# Nanobody substitutions against a Raoultibacter RelE/ParE family toxin

The site on this type II toxin-antitoxin system RelE/ParE family toxin from Raoultibacter posed a problem of mixed chemistry. Exposed aliphatic side chains lay among charged and polar groups, so a binder had to cover hydrocarbon without stranding the hydrogen-bonding groups beside it. All structures and outcomes below came from structure prediction, and none was tested experimentally.

Target sequence: MTVVKRTGTFNENVLAKVDSIRVLNEIERKIILLETVPSLGANDLPASIQHRFGTNVRRIVCPPFLIIYEYFEDADVVIVYDLIHGRQAY

Starting nanobody (VHH) sequence: QVQLQESGGGLVQAGGSLRLSCAASGSISSFIALGWYRQAPGKQRELVAAILHSGKTEYANSVKGRFTISRDNAANTVYLQMNSLKPEDTAVYYCNVFQYGRDGGVAQYWGQGTQVTVSS

The predicted pose of the binder on its target:
């Protein structure tokens, strides 16, 4: 199974921004899925997001948020970088 | 490493009140969410009430205005005050703690549950 790690920035933004248990549960469900489907997220991110996080990042939508992550195939590791509001991405 | 023990359940008449307690054996000061869930026979477990780290509370629509979740940091305890109880509130009630571990990952802890039975 793929190892999934979370940055401090991601964890801090969950604490600061998530105010719904339903949204929290969806976020956790999606991150757990990355252990088996690390390519789950779309790689169609706009240039503004790629400027912030690099060109190899993927996104998962958990309204109103995006989960920004990268999959490193060689190490079979996912790094979850950030949780951002969808309106801030576009 | 957190153990949860619910108490305060029992049999109560419709319209009555109960207060559930959930004592934690480890610190819950780093919680992401604290919650009460319930499961009635033949149904899936459902959220009843939660407190998120921000202090915001969330309630199932069926309990809004009747139930209040609270916590006591000093006693390391989460409460559910249940007023105006109805027979449809009959269920096993579970305490849940969702928090960060030392490695930055998440851990979820469940109590063993306490039965609430509301007679008409």

Numbering runs sequentially along each chain, not by an antibody scheme. Initially, the binder's CDR1 met target Leu15 and Leu24, CDR2 lay along target Asp19, Ser20 and Ile21, and CDR3 reached target Arg6, Asn11 and Glu28. A script chose the substitutions, all in the binder, and each variant was compared with the parent sequence, the best design up to that point.

## L52E+E58T+F98V+G104K

L52E+E58T+F98V+G104K left the predicted hold on the target far looser than the parent sequence's. The model could not place the binder reliably. Binder Leu52 had rested against target Asp19 and Ser20, so Glu52 may have brought like charges together, though the other substitutions could also have contributed.

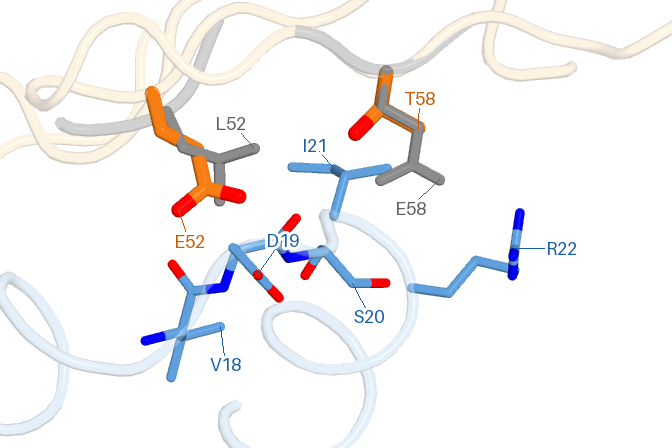
L52E and E58T laid onto the parent pose near target Asp19 to Ile21, with old side chains gray, new ones orange and target residues blue. These views use one predicted model apiece and draw its polar contacts as dashes; the description keeps to bonds found in a majority of the models.

## E58Q+F98Y+Y100H

Our model suggested that E58Q+F98Y+Y100H hindered recognition of the target. Binder Gln58 kept the hydrogen bond to the backbone of target Ile21 but lost Ser20, while Tyr98 gained a bond to target Glu28. The shorter His100 lost the binder's bond to the target Asn11 backbone. The losses apparently outweighed the gain.

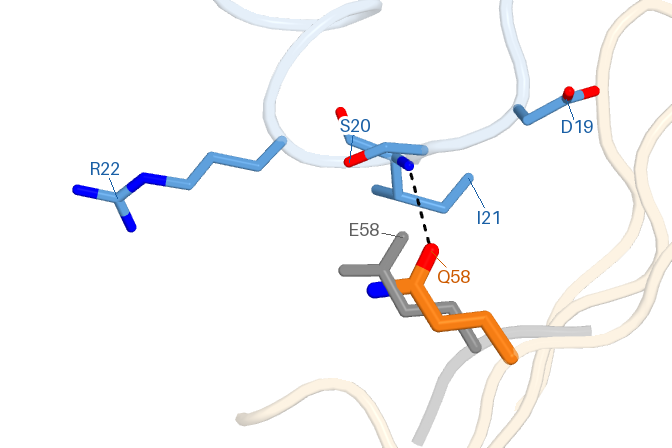
E58Q beside target Ser20 and Ile21.

## A33Y+A50P+E58G

The A33Y+A50P+E58G variant was predicted to be a much weaker binder than the parent sequence, and no dependable complex emerged. All three binder positions had bordered target Ile21. Tyrosine may have crowded it and proline distorted the binder's strand, while glycine had no side chain to replace Glu58's.

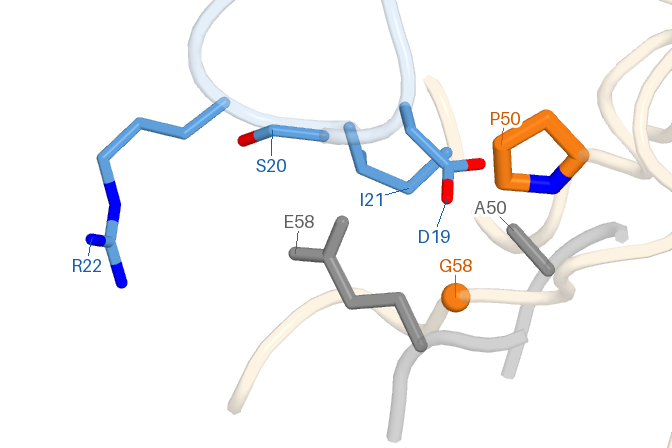
E58G and A50P near target Ser20 and Ile21.

## L52V+E58D+Y100R+V106A

Frankly, L52V+E58D+Y100R+V106A looked like a large step backward in the predictions. Its placement was too uncertain to read contacts. Three contacting side chains became shorter, and the binder lost the ring that had covered target Asn11 and Leu15, plausibly thinning the whole interface.

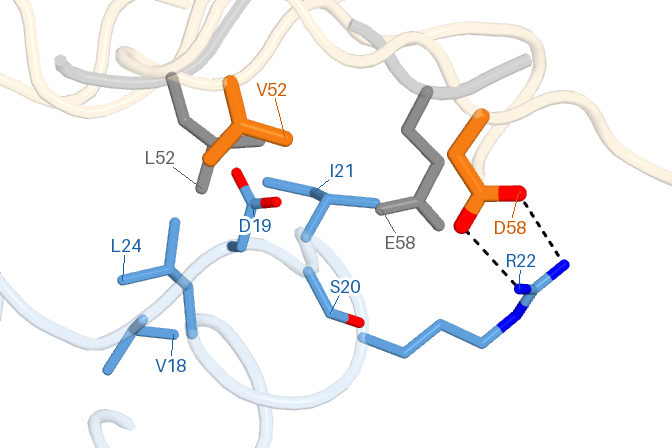
L52V and E58D near target Asp19, Ser20 and Ile21.

## I32R+L52T+G104Y

When I32R+L52T+G104Y was introduced, the modelled complex was far weaker, with no settled binding mode. Binder Ile32 had lain against target Leu15 and Leu24, probably a poor setting for arginine's charge. Thr52 also offered less hydrocarbon, and Tyr104 added bulk where the binder's backbone had bonded to target Asn11.

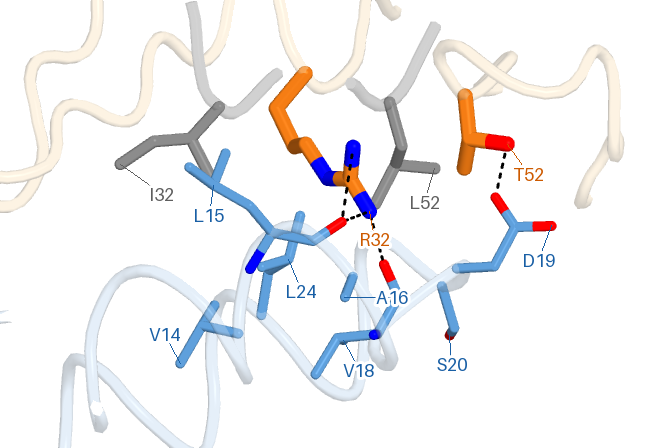
I32R and L52T near target Leu15, Asp19 and Leu24.

## I32Y+E58S+F98L

What I32Y+E58S+F98L did to predicted binding was reduce it sharply. The binder's position was unresolved. Binder residues 32 and 98 had both touched target Leu24, so reshaping them together may have spoiled that fit, and Ser58 was probably too short to reach target Ile21.

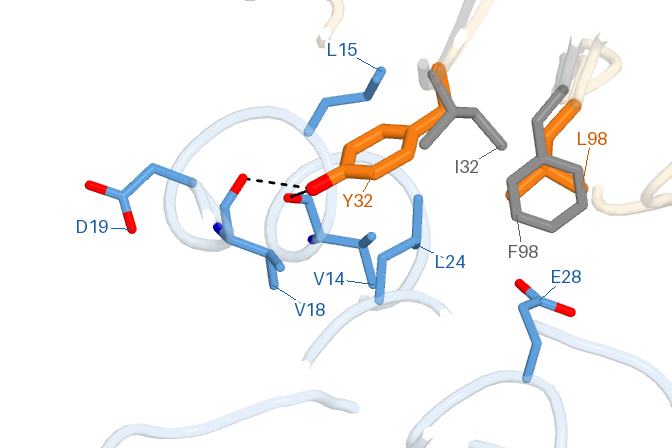
I32Y and F98L near target Leu15, Leu24 and Glu28.

## F98M+Q99R+V106P

F98M+Q99R+V106P left the computed hold about as it was, so the parent sequence stayed. Binder Met98 kept target Leu24 but lost Glu28, Pro106 covered target Arg6 and Glu28 as valine had, and Arg99 made no lasting contact. Binder Leu52 additionally reached target Ile21. One nonpolar side chain seemed able to stand in for another at 98 and 106.

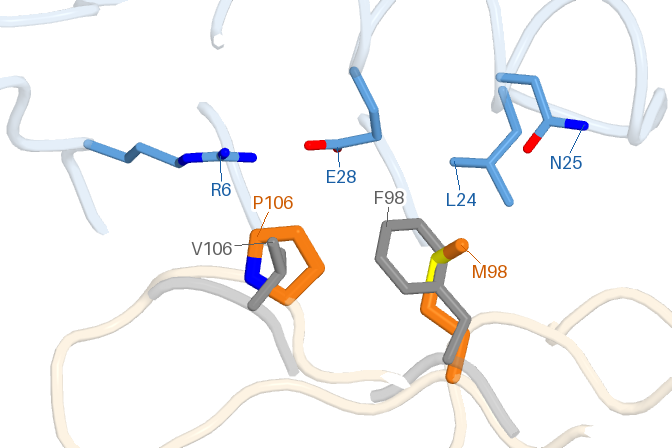
V106P and F98M near target Arg6, Leu24 and Glu28.

## S54I+F98M+V106P

The model suggested that S54I+F98M+V106P enhanced recognition, and this variant became the parent sequence. Binder Ser54 had only grazed target Leu15, whereas Ile54 lay against target Ala16, Lys17 and Asp19. Binder Tyr100 also gained a hydrogen bond to target Asn11.

F98M and V106P had just been neutral alongside Q99R, which pointed to Ile54 as the likely contributor. Even charged residues have aliphatic stems that an isoleucine can cover.

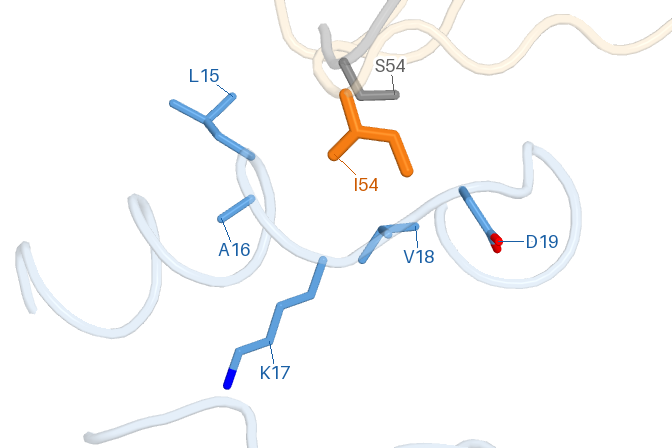
S54I beside target Ala16, Lys17 and Asp19.

## A33V+L52Y+I54M+P106Q

Built from the new parent sequence, A33V+L52Y+I54M+P106Q was the weaker binder in prediction. Binder Val33 reached target Ile21, Tyr52 bonded to the target backbone at Asp19 and Ile21, and Gln106 traded target Arg6 for bonds to Leu24 and Glu28. However, binder Met54 kept only target Ala16, and binder Ala50 and Glu58 lost target Ile21. The new hydrogen bonds apparently did not repay the disturbed packing.

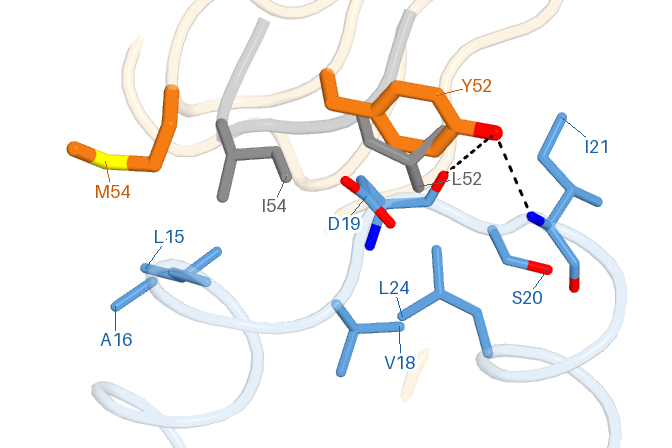
L52Y and I54M near target Ala16, Asp19 and Ile21.

## F31Y+I54T+P106L

F31Y+I54T+P106L looked, in the model, like a major setback. Binder Tyr31 and Thr54 had no persistent target contact, and Leu106 touched target Glu28 instead of Arg6. Binder Tyr37, His53 and Lys56 gained hydrogen bonds, to no net benefit. Threonine is branched like isoleucine, but was perhaps too small and polar to cover target Ala16 and Lys17.

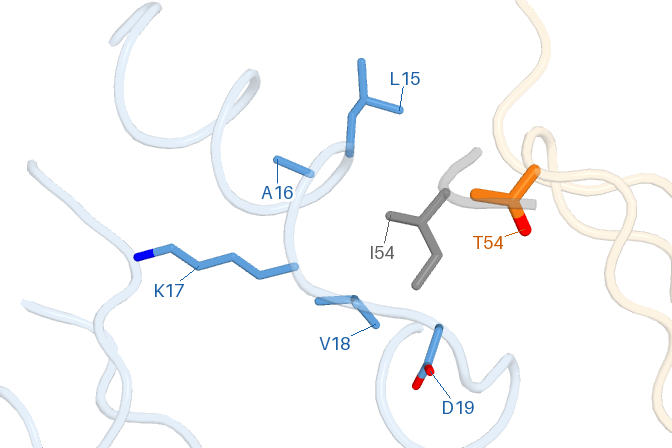
I54T near target Ala16, Lys17 and Asp19.

## I32V+H53A+K56Y+Y100M

With I32V+H53A+K56Y+Y100M in place, the predicted complex was much weaker and had no trustworthy geometry. Binder positions 32, 53 and 100 had all touched target Leu15. Tyr56 could not reproduce the binder's salt bridge to target Asp19, nor Met100 the tyrosine's bonding to target Asn11. Individual costs could not be separated.

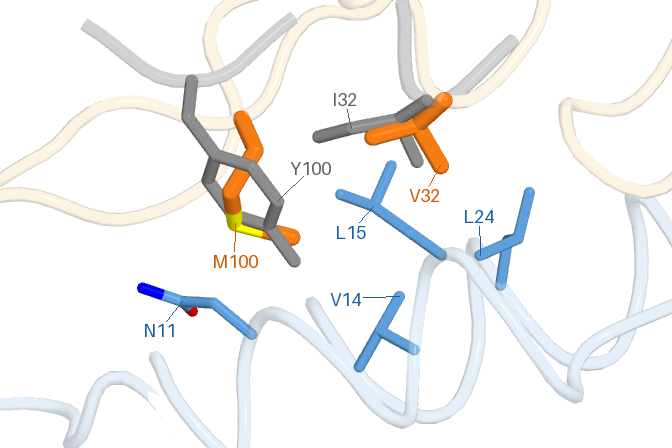
Y100M and I32V near target Asn11, Leu15 and Leu24.

## S30G+L52V+I54Y+Y100P

The effect of S30G+L52V+I54Y+Y100P was a steep reduction in predicted binding. Binder Val52 retained leucine's partners, but Tyr54 and Pro100 both disengaged, and Gly30 lost a marginal contact. Giving up the packing on target Ala16 and Lys17 together with the bonds to target Asn11 probably explained much of the drop.

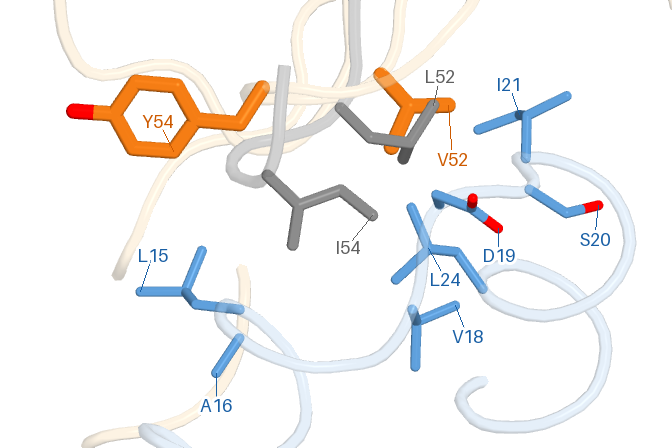
L52V and I54Y near target Ala16, Asp19 and Ile21.

## F31A+H53A+Q108N

F31A+H53A+Q108N tightened the predicted hold and was carried forward as the parent sequence. Binder Ala53 still touched target Leu15, Ala31 brushed it as phenylalanine had, and Asn108 stayed clear of the target. The contacts did not explain the gain, although they suggested that neither ring was needed beside target Leu15.

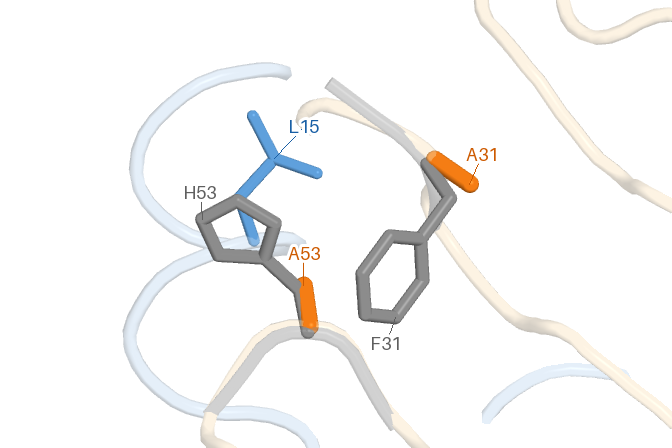
H53A and F31A beside target Leu15.

## S30G+A33V+Q99R+G105T

According to the model, S30G+A33V+Q99R+G105T improved recognition, making it the next parent sequence. Binder Ala33 had only skimmed target Ile21 and Leu24, while Val33 sat against Ile21, plausibly filling a small hydrophobic gap. Binder Lys56 gained a bond to the target Asp19 backbone, and Glu58 touched target Ser20. Gly30, Arg99 and Thr105 made little or no contact, but could have shaped the binder's loops.

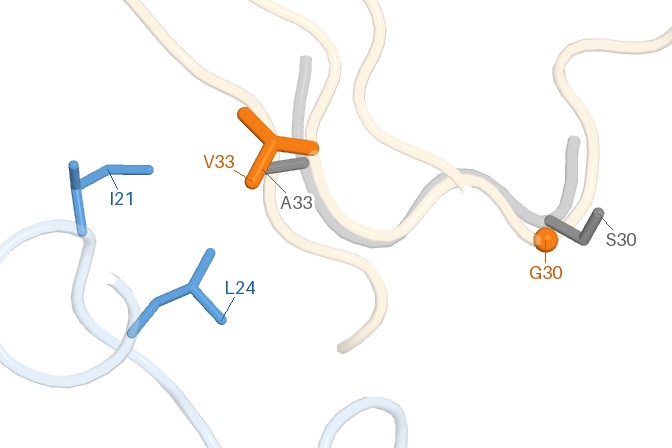
A33V and S30G with target Ile21 and Leu24.

## I32L+L52V+Y100N+G104S

Against that parent sequence, I32L+L52V+Y100N+G104S was computed to bind far more weakly. Binder Leu32 lost target Leu24, Val52 lost target Val18 and Ile21, and Asn100 only grazed target Asn11. Binder Ser104 still bonded to Asn11, but the changes, conservative as some looked, seemed to uncover too much nonpolar surface.

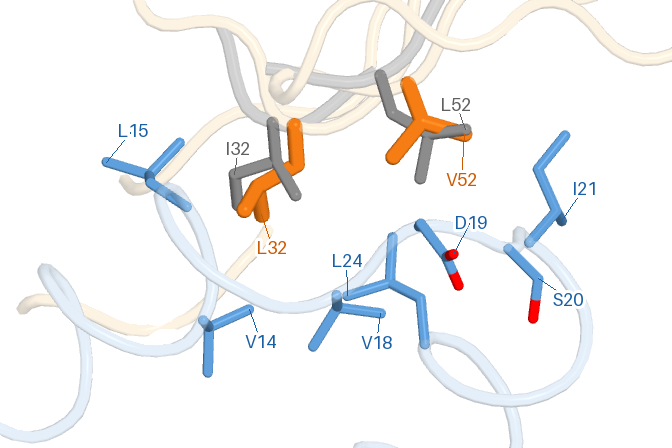
L52V and I32L near target Leu15, Val18, Ile21 and Leu24.

## A31K+I32L+V33A

A31K+I32L+V33A looked like a step backward in predicted affinity. Binder Lys31 remained peripheral, and this time Leu32 kept both target Leu15 and Leu24. Binder Ala33 gave up the close contact with target Ile21, and Lys56 lost its bond to the target Asp19 backbone. This reversed two earlier gains and supported a role for Val33 without isolating it.

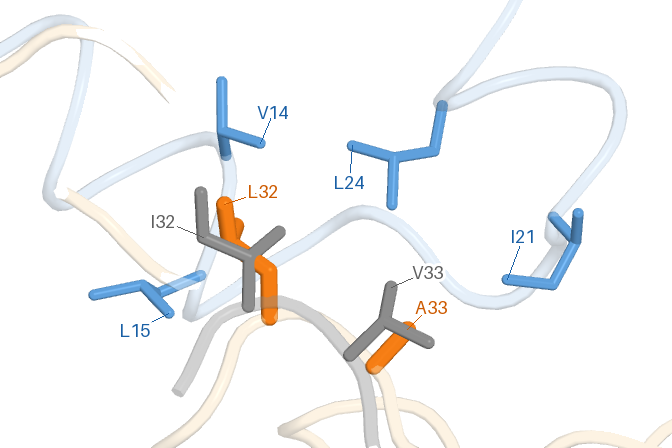
I32L and V33A near target Leu15, Ile21 and Leu24.

## I54S+M98F+P106V

Once I54S+M98F+P106V restored three starting residues, the modelled complex was far weaker. Binder Phe98 reached target Leu24 and Val106 kept target Arg6, but Ser54 lost target Ala16 and Lys17. Binder Tyr100 and Gly104 lost their bonds to target Asn11 and gained contacts with Arg6. The trio again mattered as a group, probably chiefly through position 54.

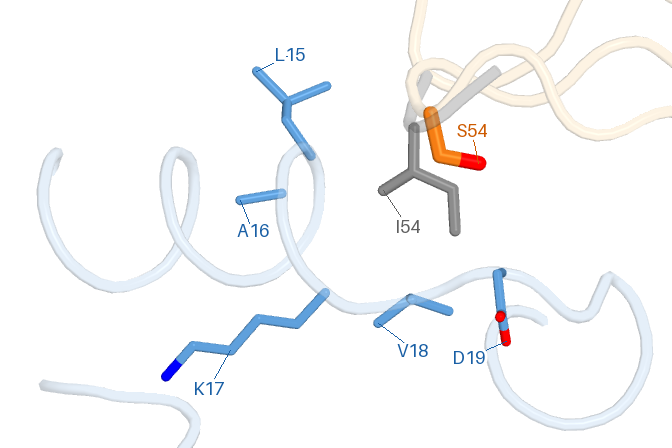
I54S near target Leu15, Val18 and Asp19.

## G30D+A50D+I54R+Y100R

G30D+A50D+I54R+Y100R cut predicted binding drastically, and the model found no convincing arrangement. Of the four new charges, binder Asp50 replaced a methyl group against target Ile21, and Arg54 occupied a position beside target Lys17. Charge burial and repulsion were both plausible causes.

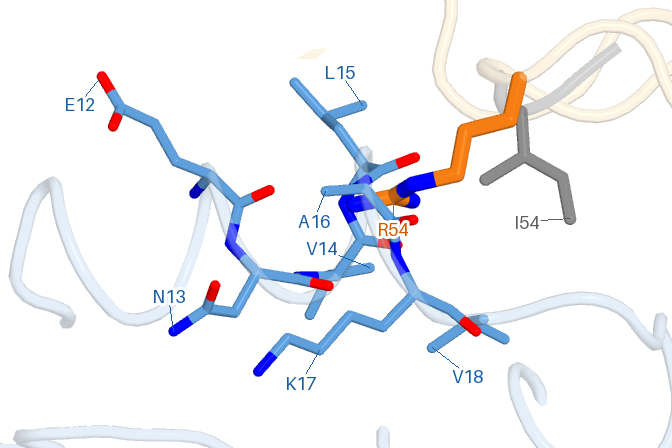
I54R laid onto the parent pose near target Ala16 and Lys17.

## I32S+I54M+G104Q

I32S+I54M+G104Q left the predicted hold much looser. Binder Ser32 no longer met target Leu15 or Leu24, Met54 lost target Ala16, and Val33 lost target Ile21. Binder Gln104 kept the backbone bond to target Asn11, and Tyr100 gained target Val14 and Glu28, but these apparently could not replace the hydrophobic contacts.

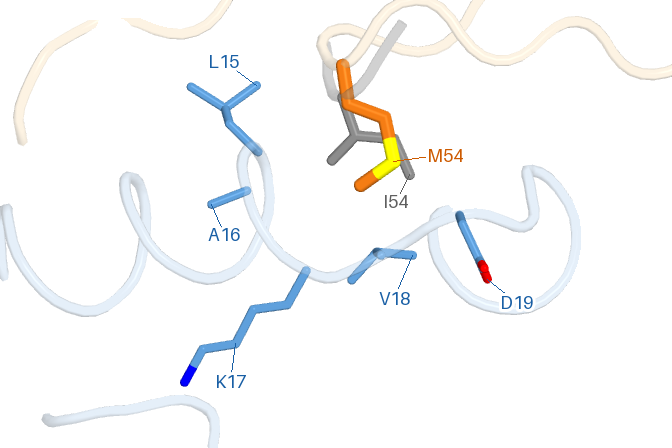
I54M near target Ala16, Lys17 and Asp19.

## S30G+F31A+A33V+H53A+S54I+F98M+Q99R+G105T+V106P+Q108N

The best design overall combined these substitutions. It was predicted to bind far better than the starting nanobody, with a confidently modelled interface.

Final sequence: QVQLQESGGGLVQAGGSLRLSCAASGSISGAIVLGWYRQAPGKQRELVAAILAIGKTEYANSVKGRFTISRDNAANTVYLQMNSLKPEDTAVYYCNVMRYGRDGTPANYWGQGTQVTVSS

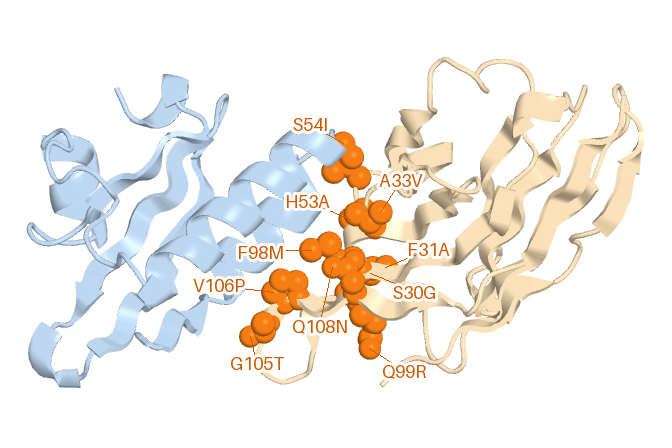
The final complex, with the target pale blue, the binder pale orange and side chains that differ from the start as orange spheres.

## What the predictions favored at this site

Substitutions always came in groups, so these preferences are inferences. The predictions favored close-fitting aliphatic side chains on the binder: Ile32 across target Leu15 and Leu24, Leu52 along target Val18 to Ile21, and Ile54 over target Ala16, Lys17 and Asp19. Binder Val33, Leu47 and Ala50 surrounded target Ile21, and alanine sufficed at binder position 53 beside target Leu15.

Polar anchors completed the interface. Binder Tyr100 covered target Leu15 and bonded to Asn11, as did the Gly104 backbone. Binder Lys56 and Glu58 bonded to the target backbone at Asp19 and Ile21. Binder Met98 and Pro106 met target Glu28 and Arg6, although these positions appeared more tolerant.

Every variant that replaced binder Ile32, Leu52, Ile54, Glu58, Tyr100 or Gly104 fared worse. The predictions argued against charges in the nonpolar contacts, against shortening or greatly enlarging the well-fitted side chains, and against trading packing for extra hydrogen bonds.